# Reading a nanobody interface, one variant at a time

The starting design is a 123-residue nanobody modelled against a putative bacterial pre-16S rRNA nuclease. Every structure here is computed, and every binding outcome is inferred from those structures, with nothing measured.

Target sequence: MRILAVDPGMKRIGLALCDELEISVRPLVVLTARGVKRDAQAIAELARAHQVGRIVVGLPLNMDGTVGPSARRARKLAHRLRALTGLPVSLWDERLTSVEAEMLLRERGERPTPERVDQVAACVILQDFLTALRSDRAAIGGRGDHGATSLEGPS

Starting nanobody: DVQLVESGGGLVQPGGSLRLSCAASGRITSNTVMGWFRQAPGKEREFIGAIRWRDGVTYYALSEKGRFTISRDNSKNTLYLQMNSLRPEDTAVYYCAAWELGFDVDPTQFAYWGQGTLVTVSS

Modelled complex:
């Protein structure tokens, strides 16, 4: 399925998209943040235009796991996107994402400027999510779901 | 739920070494991160470092100067903190934490914490 990743920065919102086969990840667009309500509407329209089947929203917790202003905003955004789209919306921990984005740029031989780091951060979130999703599918085996993962076991 | 139990704290002389352990029980998955924090008297809780369970990649706070090493025993779901060249300012309660990288619903809990183990560095 097509999965949309959202990096909900305070000034800019990074978007990344994968293909229907969940193999390749690309940057989609960077939006100027205009408030949670307007941002959710714009992202929901892009999700419909690209036939997105799931949304992943970055969750910028403080390092100690406490919820600061950025994380509260991200949670509100995820709630609104779920309501506007009816799609599954996952929150994804961003505490390590900046380190990974920098490592990715250096591996490509690119300079990790702040602009380039912002551009790839949504891609890092999406690649991390896809890696975790593949691990869960391999551990559970072939369940035959049509691109959706069923939750199993007590929690 | 994950339960975390730290051990290995105690009194140690300056320049000495100590190894802390954190045994995890409950569900540890490839999406789990486990890490170490500390809190000195009168100070805020400070991040030391973490390990991503999926691939064993370690992350350290920028303030860390290479005296501390994080490792794990995946077969025992146990996290370690090796502390070398200890100084009196390393005196603190050391906490283990665990958290998940992703949530399909809006979670009510973002980390699980151990009760802490006291490390005292004093002559």

Numbering runs sequentially along each chain and follows no antibody scheme. The binder's CDR3 lies along a target strand, with Leu101 and Phe103 making backbone hydrogen bonds to target Asp93 and Leu91. Binder Trp99 rests against target Arg95, and binder Phe110 sits among target Leu59, Leu61, Val67 and Arg75. In CDR2, Arg52 and Arg54 form salt bridges with target Asp128, while framework Phe37 and Phe47 cover target Met63.

Each variant alters the running best, beginning with this design.

## CDR3 and the CDR2 flank

Where does the Phe103Ile + Ala111Asn variant stand relative to the starting design?

Prediction: Ahead of it. Binder residue 103 leaves target Leu59 and Leu91 for Phe129, Ala132 and Leu133, a hydrophobic helical patch that suits isoleucine. Binder Asn111 hydrogen bonds to the backbone of target Asp64, where alanine had no consistent partner. The nanobody also shifts, bringing its Pro107 onto target Leu61 and giving up hydrogen bonds to target Asp93. Neither substitution can be credited alone, and both carry forward.

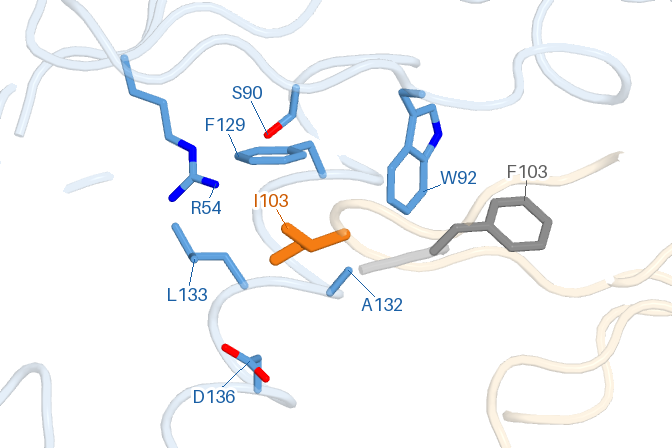
Phe103Ile near target Phe129, Ala132 and Leu133, with the old binder overlaid on the new pose (old side chain gray, new one orange, target residues blue). These views use one predicted model apiece and draw its polar contacts as dashes; the text counts only contacts that most of the models share.

How does Tyr59Phe + Trp99Glu fare against the running best?

Prediction: Far worse. Binder Tyr59 lies against target Leu96 and hydrogen bonds to Glu100, while binder Trp99 covers target Arg95 and Leu96. The variant has no reliable placement on the target. Losing a hydroxyl and swapping a broad ring for a charged group could both hurt, and the pair is dropped.

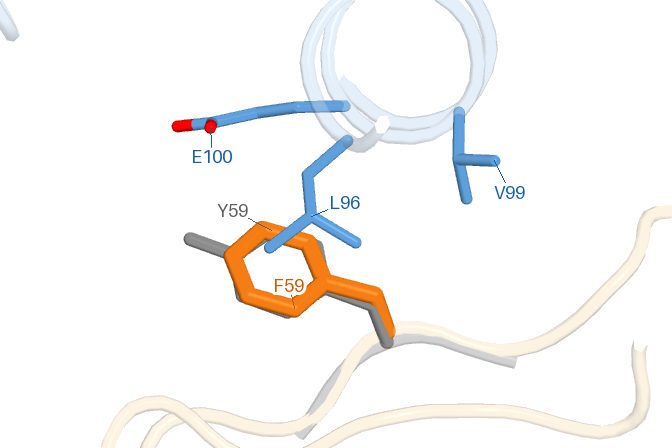
Tyr59Phe overlaid on the earlier pose, beside target Leu96, Val99 and Glu100.

Which direction does binding move with Arg54Ile?

Prediction: It stays about flat. In the running best, binder Arg54 only grazes target Thr131, and isoleucine likewise just brushes target Ser135. Such a peripheral position may care little about charge. A couple of new contacts elsewhere bring no clear advantage, so arginine stays.

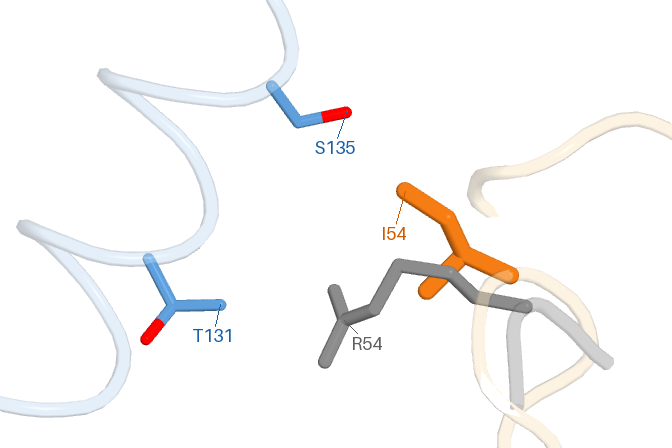
Arg54Ile near target Thr131 and Ser135.

## CDR3 along the target strand

Does the Asp104Thr variant gain or lose affinity?

Prediction: It loses a great deal. Binder Asp104 hydrogen bonds to Ser90 on the target strand, and with threonine no convincing complex emerges. Threonine can also hydrogen bond, but its neutral, branched side chain may lack the carboxylate's reach or disturb the loop's shape. Aspartate is kept.

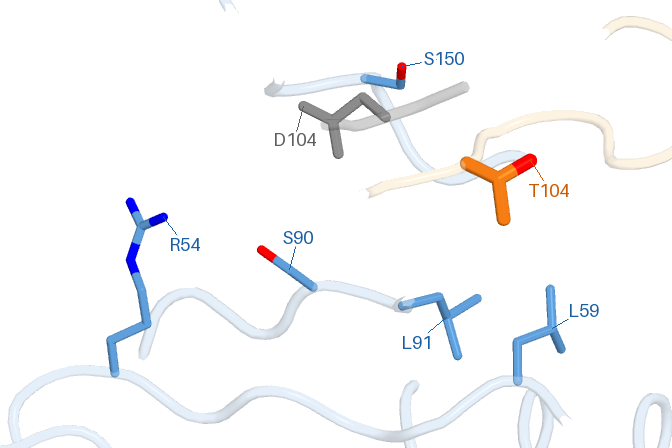
Asp104Thr beside target Leu59, Ser90 and Leu91.

True or false: relative to the running best, Trp99Tyr would favor binding.

Prediction: False; it would strongly disfavor it. Binder Trp99 spans target Arg95 and Leu96, whereas the tyrosine variant cannot be placed with confidence. Being aromatic is apparently not enough, which suggests that the size and shape of the indole matter. That would also fit the earlier variant containing Trp99Glu. Tryptophan stays.

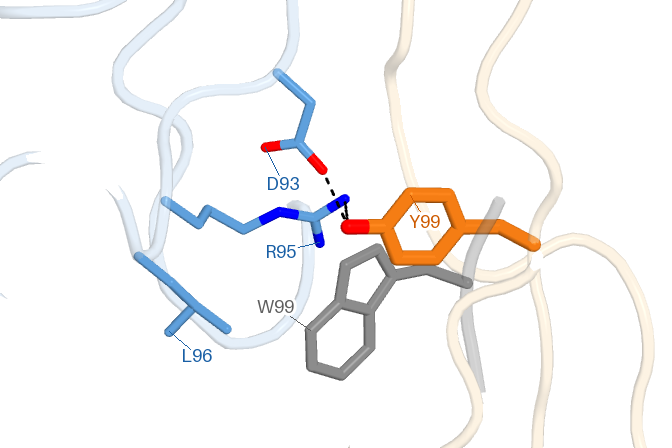
Trp99Tyr with target Asp93, Arg95 and Leu96.

Where does Ile103Tyr stand relative to the running best?

Prediction: Behind it. Tyrosine keeps isoleucine's contacts with target Phe129, Ala132 and Leu133, adds Trp92 and hydrogen bonds to Asp136. Elsewhere, however, binder Leu101 loses its packing against target Asp93, and binder Asn111 its bond to target Asp64. The larger ring may win local contacts at the expense of the rest of the loop, and isoleucine remains.

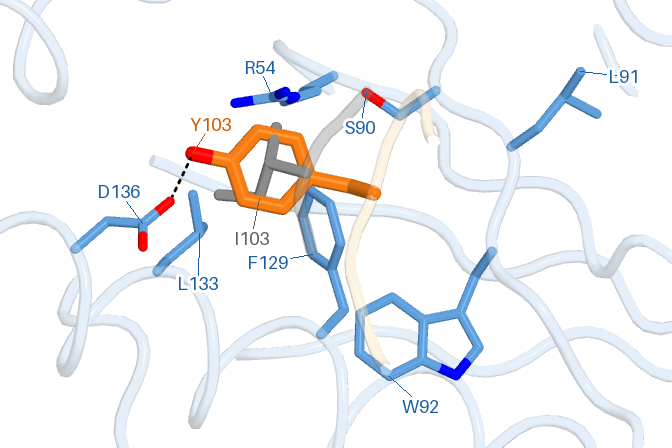
Ile103Tyr among target Trp92, Phe129, Leu133 and Asp136.

## Around target Asp93 and Leu96

How does the Val33Phe variant fare?

Prediction: Worse than the running best. Both side chains at this CDR1 position touch target Leu96, so the added bulk finds no new partner. Binder Thr108 gains a hydrogen bond to target Arg75, but binder Pro107 leaves target Leu61. Valine seems to fill the space adequately and is retained.

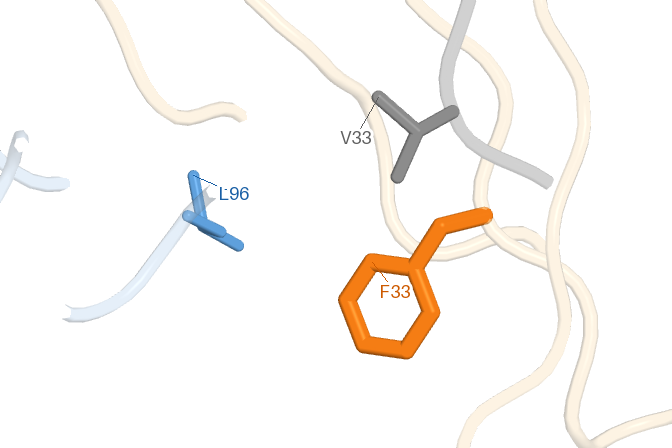
Val33Phe against target Leu96.

Which way does binding move with Leu101Lys?

Prediction: Upward. Lysine preserves leucine's packing against target Trp92 and Asp93, and adds a hydrogen bond to the Asp93 backbone and a salt bridge to target Asp128. A hydrocarbon stem with a positive tip plausibly suits this aromatic and acidic neighborhood. Meanwhile, binder Asn111 switches its hydrogen bond from target Asp64 to Arg95. This variant becomes the running best.

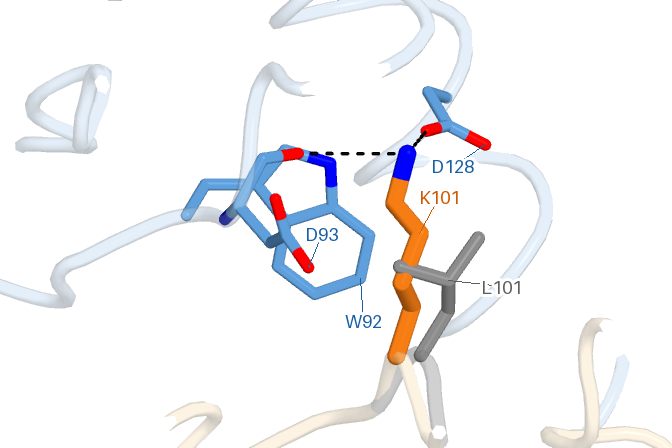
Leu101Lys with target Trp92, Asp93 and Asp128.

Does Ala50Trp gain or lose affinity compared with the running best?

Prediction: It loses affinity. Binder Ala50 already touches target Leu96, and tryptophan reaches nothing more. The nanobody repositions: its Trp99 gains a hydrogen bond to target Asp93, but its Arg52 loses the salt bridge to target Asp128 and its Tyr59 comes off Leu96. Crowding is a likely explanation, and alanine stays.

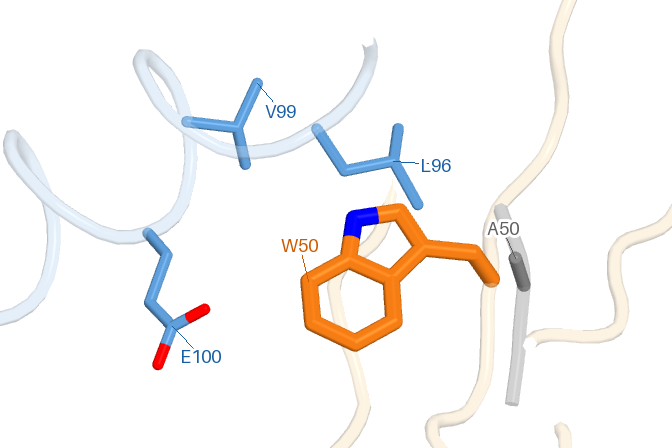
Ala50Trp beside target Leu96, Val99 and Glu100.

## CDR3 and the helices beside the strand

True or false: Gly102Leu + Thr108Tyr would favor binding.

Prediction: False; it would disfavor it. Binder Leu102, like the glycine before it, hardly reaches target Trp92. Binder Tyr108 keeps threonine's contact with target Val67 and adds Arg75. The pose changes and further contacts appear, including a salt bridge from binder Arg54 to target Asp128, so the contacts do not explain the decline. Neither substitution is kept.

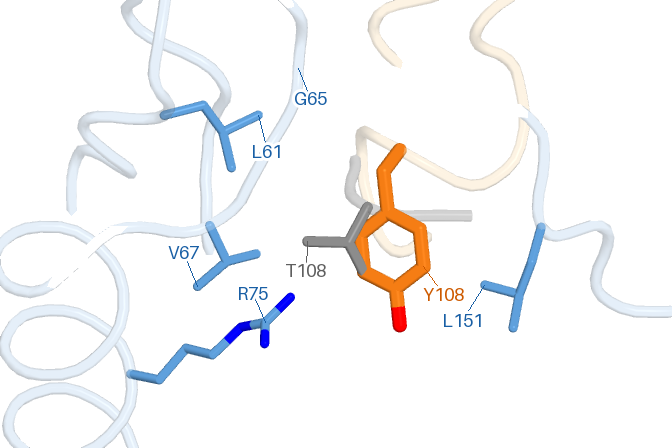
Thr108Tyr near target Leu61, Val67 and Arg75.

Where does Pro107Ser stand relative to the running best?

Prediction: Ahead of it. Proline packs against target Leu59, Leu61 and Asp93, whereas serine makes a backbone hydrogen bond to target Arg75. The nanobody resettles, with its Phe37 reaching target Asp64 and its Arg54 engaging target Asp128 and Thr131, though some packing is lost elsewhere. Removing proline's ring may free the loop to fit better overall. Serine carries forward.

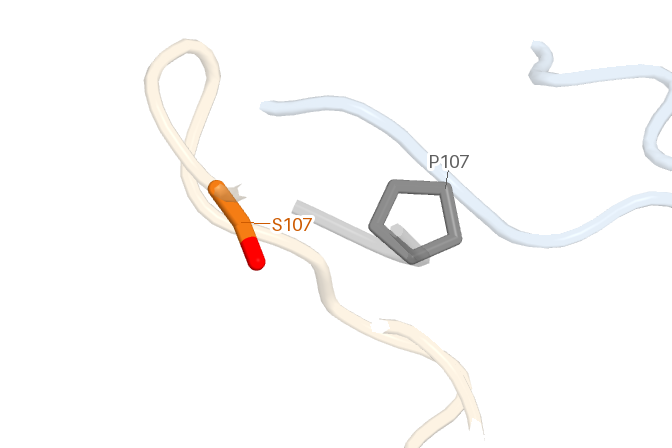
Pro107Ser, with the old binder overlaid on the new pose.

How does Gly102Ile + Val105Leu fare against the running best?

Prediction: It fares better. Where glycine only skimmed the strand, binder Ile102 packs against target Trp92, Phe129 and Ala132. Binder Leu105 keeps valine's contacts with target His79, Val89 and Leu91, and trades Ser90 for Ala78 and Arg82. Binder Arg54 and Lys101 both lose their salt bridges to target Asp128, so the added hydrophobic packing may outweigh those charge pairs. Both substitutions are kept, although their separate contributions are unknown.

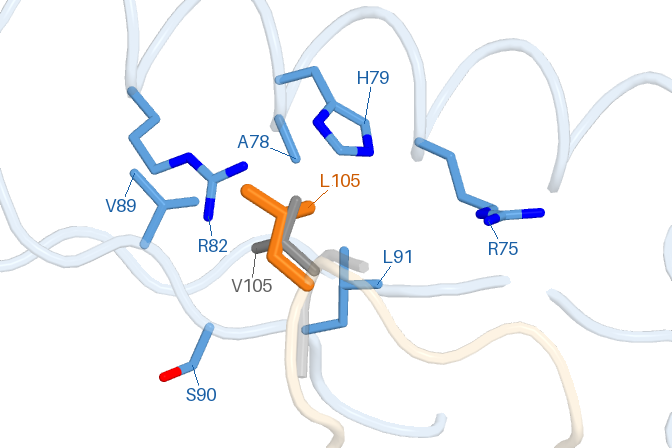
Val105Leu among target Ala78, His79, Arg82, Val89 and Leu91.

Which direction does binding move with Lys101Leu?

Prediction: Upward. By now binder Lys101 pairs with target Glu100 instead of Asp128. Leucine gives up that salt bridge and a side-chain hydrogen bond, but keeps the packing on target Trp92 and the backbone pairing with Asp93. Binder Phe47, Arg52 and Leu62 gain contacts with target Val99, Leu96 and Arg106, respectively, while CDR2 loses polar bonds to Glu100. Lysine's earlier advantage may have depended on the earlier pose and its access to Asp128. Leucine returns to the running best.

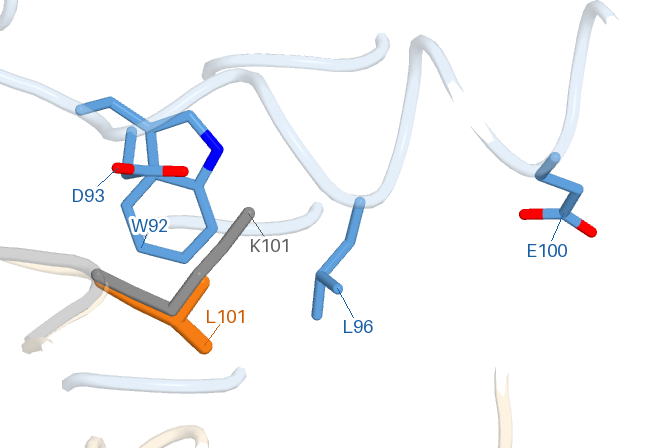
Lys101Leu with target Trp92, Asp93, Leu96 and Glu100.

## CDR1 and the base of CDR3

Does the Val33Trp variant gain or lose affinity?

Prediction: It loses heavily. Like valine, tryptophan contacts only target Leu96. The binder moves, bringing its Asn31 to target Ala132 but separating its Phe47, Arg52 and Tyr59 from target Val99, Leu96 and Glu100, respectively. Together with Val33Phe, this suggests too little room for a large ring. Valine stays.

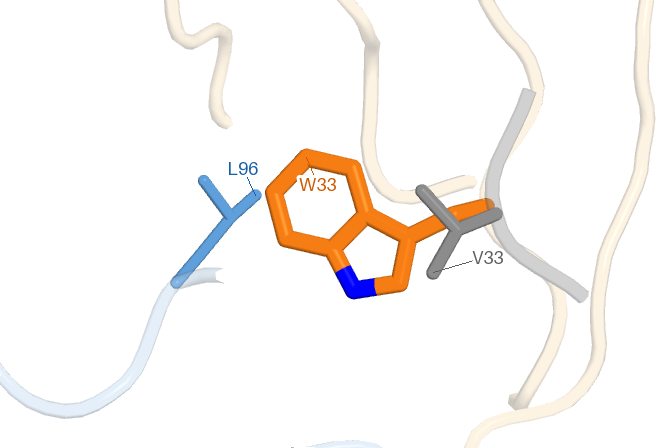
Val33Trp against target Leu96.

True or false: Phe110Pro + Asn111Ala would favor binding.

Prediction: False; it would sharply disfavor it. Binder Phe110 covers target Leu59, Leu61, Val67 and Arg75, while binder Asn111 hydrogen bonds to target Arg95 and the Asp64 backbone. Without them, no dependable binding arrangement emerges. The missing ring, the missing amide or proline's backbone constraint could each contribute, and the pair is rejected.

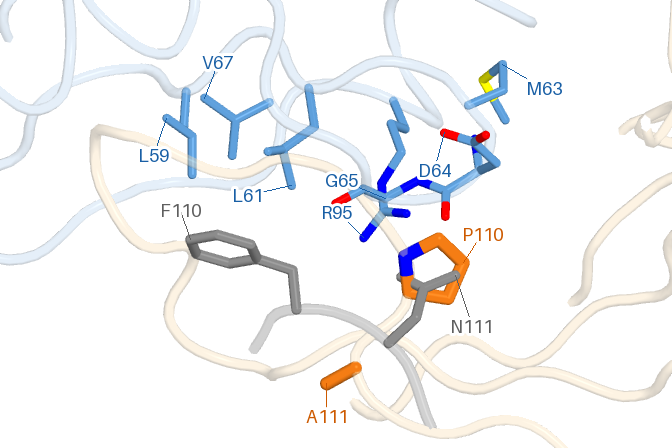
Phe110Pro + Asn111Ala overlaid on the earlier pose, near target Leu59, Leu61, Asp64, Val67 and Arg95.

Where does Asn31His stand relative to the running best?

Prediction: About level with it. Binder Asn31 only brushes target Ala132 and Asp136, and histidine packs against both. Closer contact at this edge seems to add little, so asparagine stays.

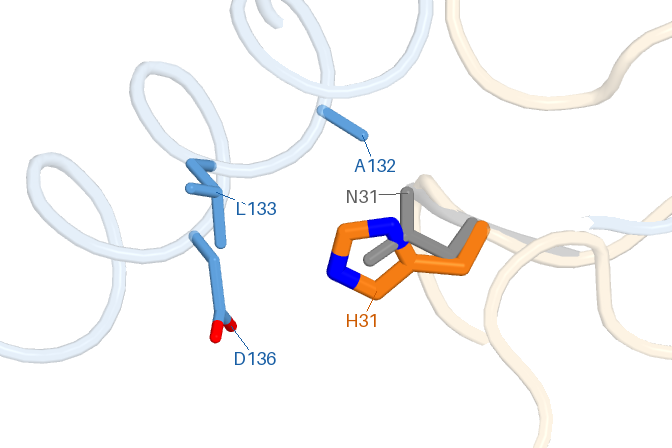
Asn31His beside target Ala132, Leu133 and Asp136.

## The whole interface

The best design overall is the variant produced by Lys101Leu, which differs from the start by Gly102Ile + Phe103Ile + Val105Leu + Pro107Ser + Ala111Asn. It is predicted to bind far better than the starting design, with a confidently modelled interface.

Final nanobody: DVQLVESGGGLVQPGGSLRLSCAASGRITSNTVMGWFRQAPGKEREFIGAIRWRDGVTYYALSEKGRFTISRDNSKNTLYLQMNSLRPEDTAVYYCAAWELIIDLDSTQFNYWGQGTLVTVSS

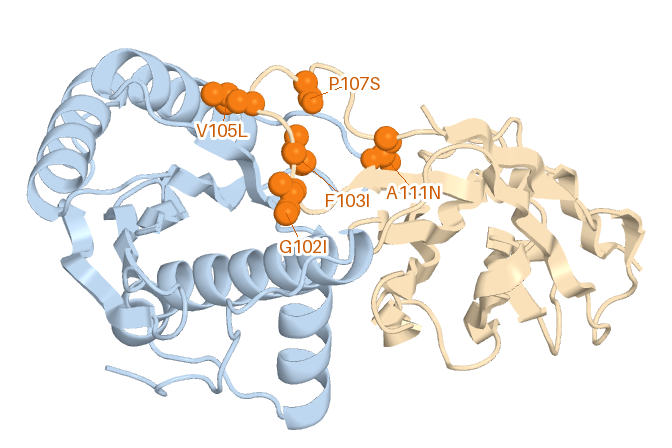
The final complex, with the target pale blue, the binder pale orange and side chains that differ from the start as orange spheres.

The predictions favor a CDR3 that pairs its backbone with the target strand and sets aliphatic side chains against the surrounding surface. Binder Leu101 and Ile103 make the backbone bonds to target Asp93 and Leu91. Binder Ile102 reaches target Trp92 and the Phe129 helix, while binder Leu105 lies between the strand and the target's His79 helix.

Around that core, they favor keeping binder Trp99 against target Arg95, and the Phe110 and Asn111 pair, which offers a ring to the target's Leu59 patch and hydrogen bonds to Asp64 and Arg95. Aspartate is preferred to threonine at binder position 104, and serine to proline at 107. The choice at 101 depends on its surroundings, while positions 31 and 54 tolerate the substitutions tried.

The predictions disfavor large aromatic rings at binder positions 33 and 50, where small side chains already meet target Leu96, and tyrosine at 103. In each case, the added bulk comes with contacts lost elsewhere in the interface.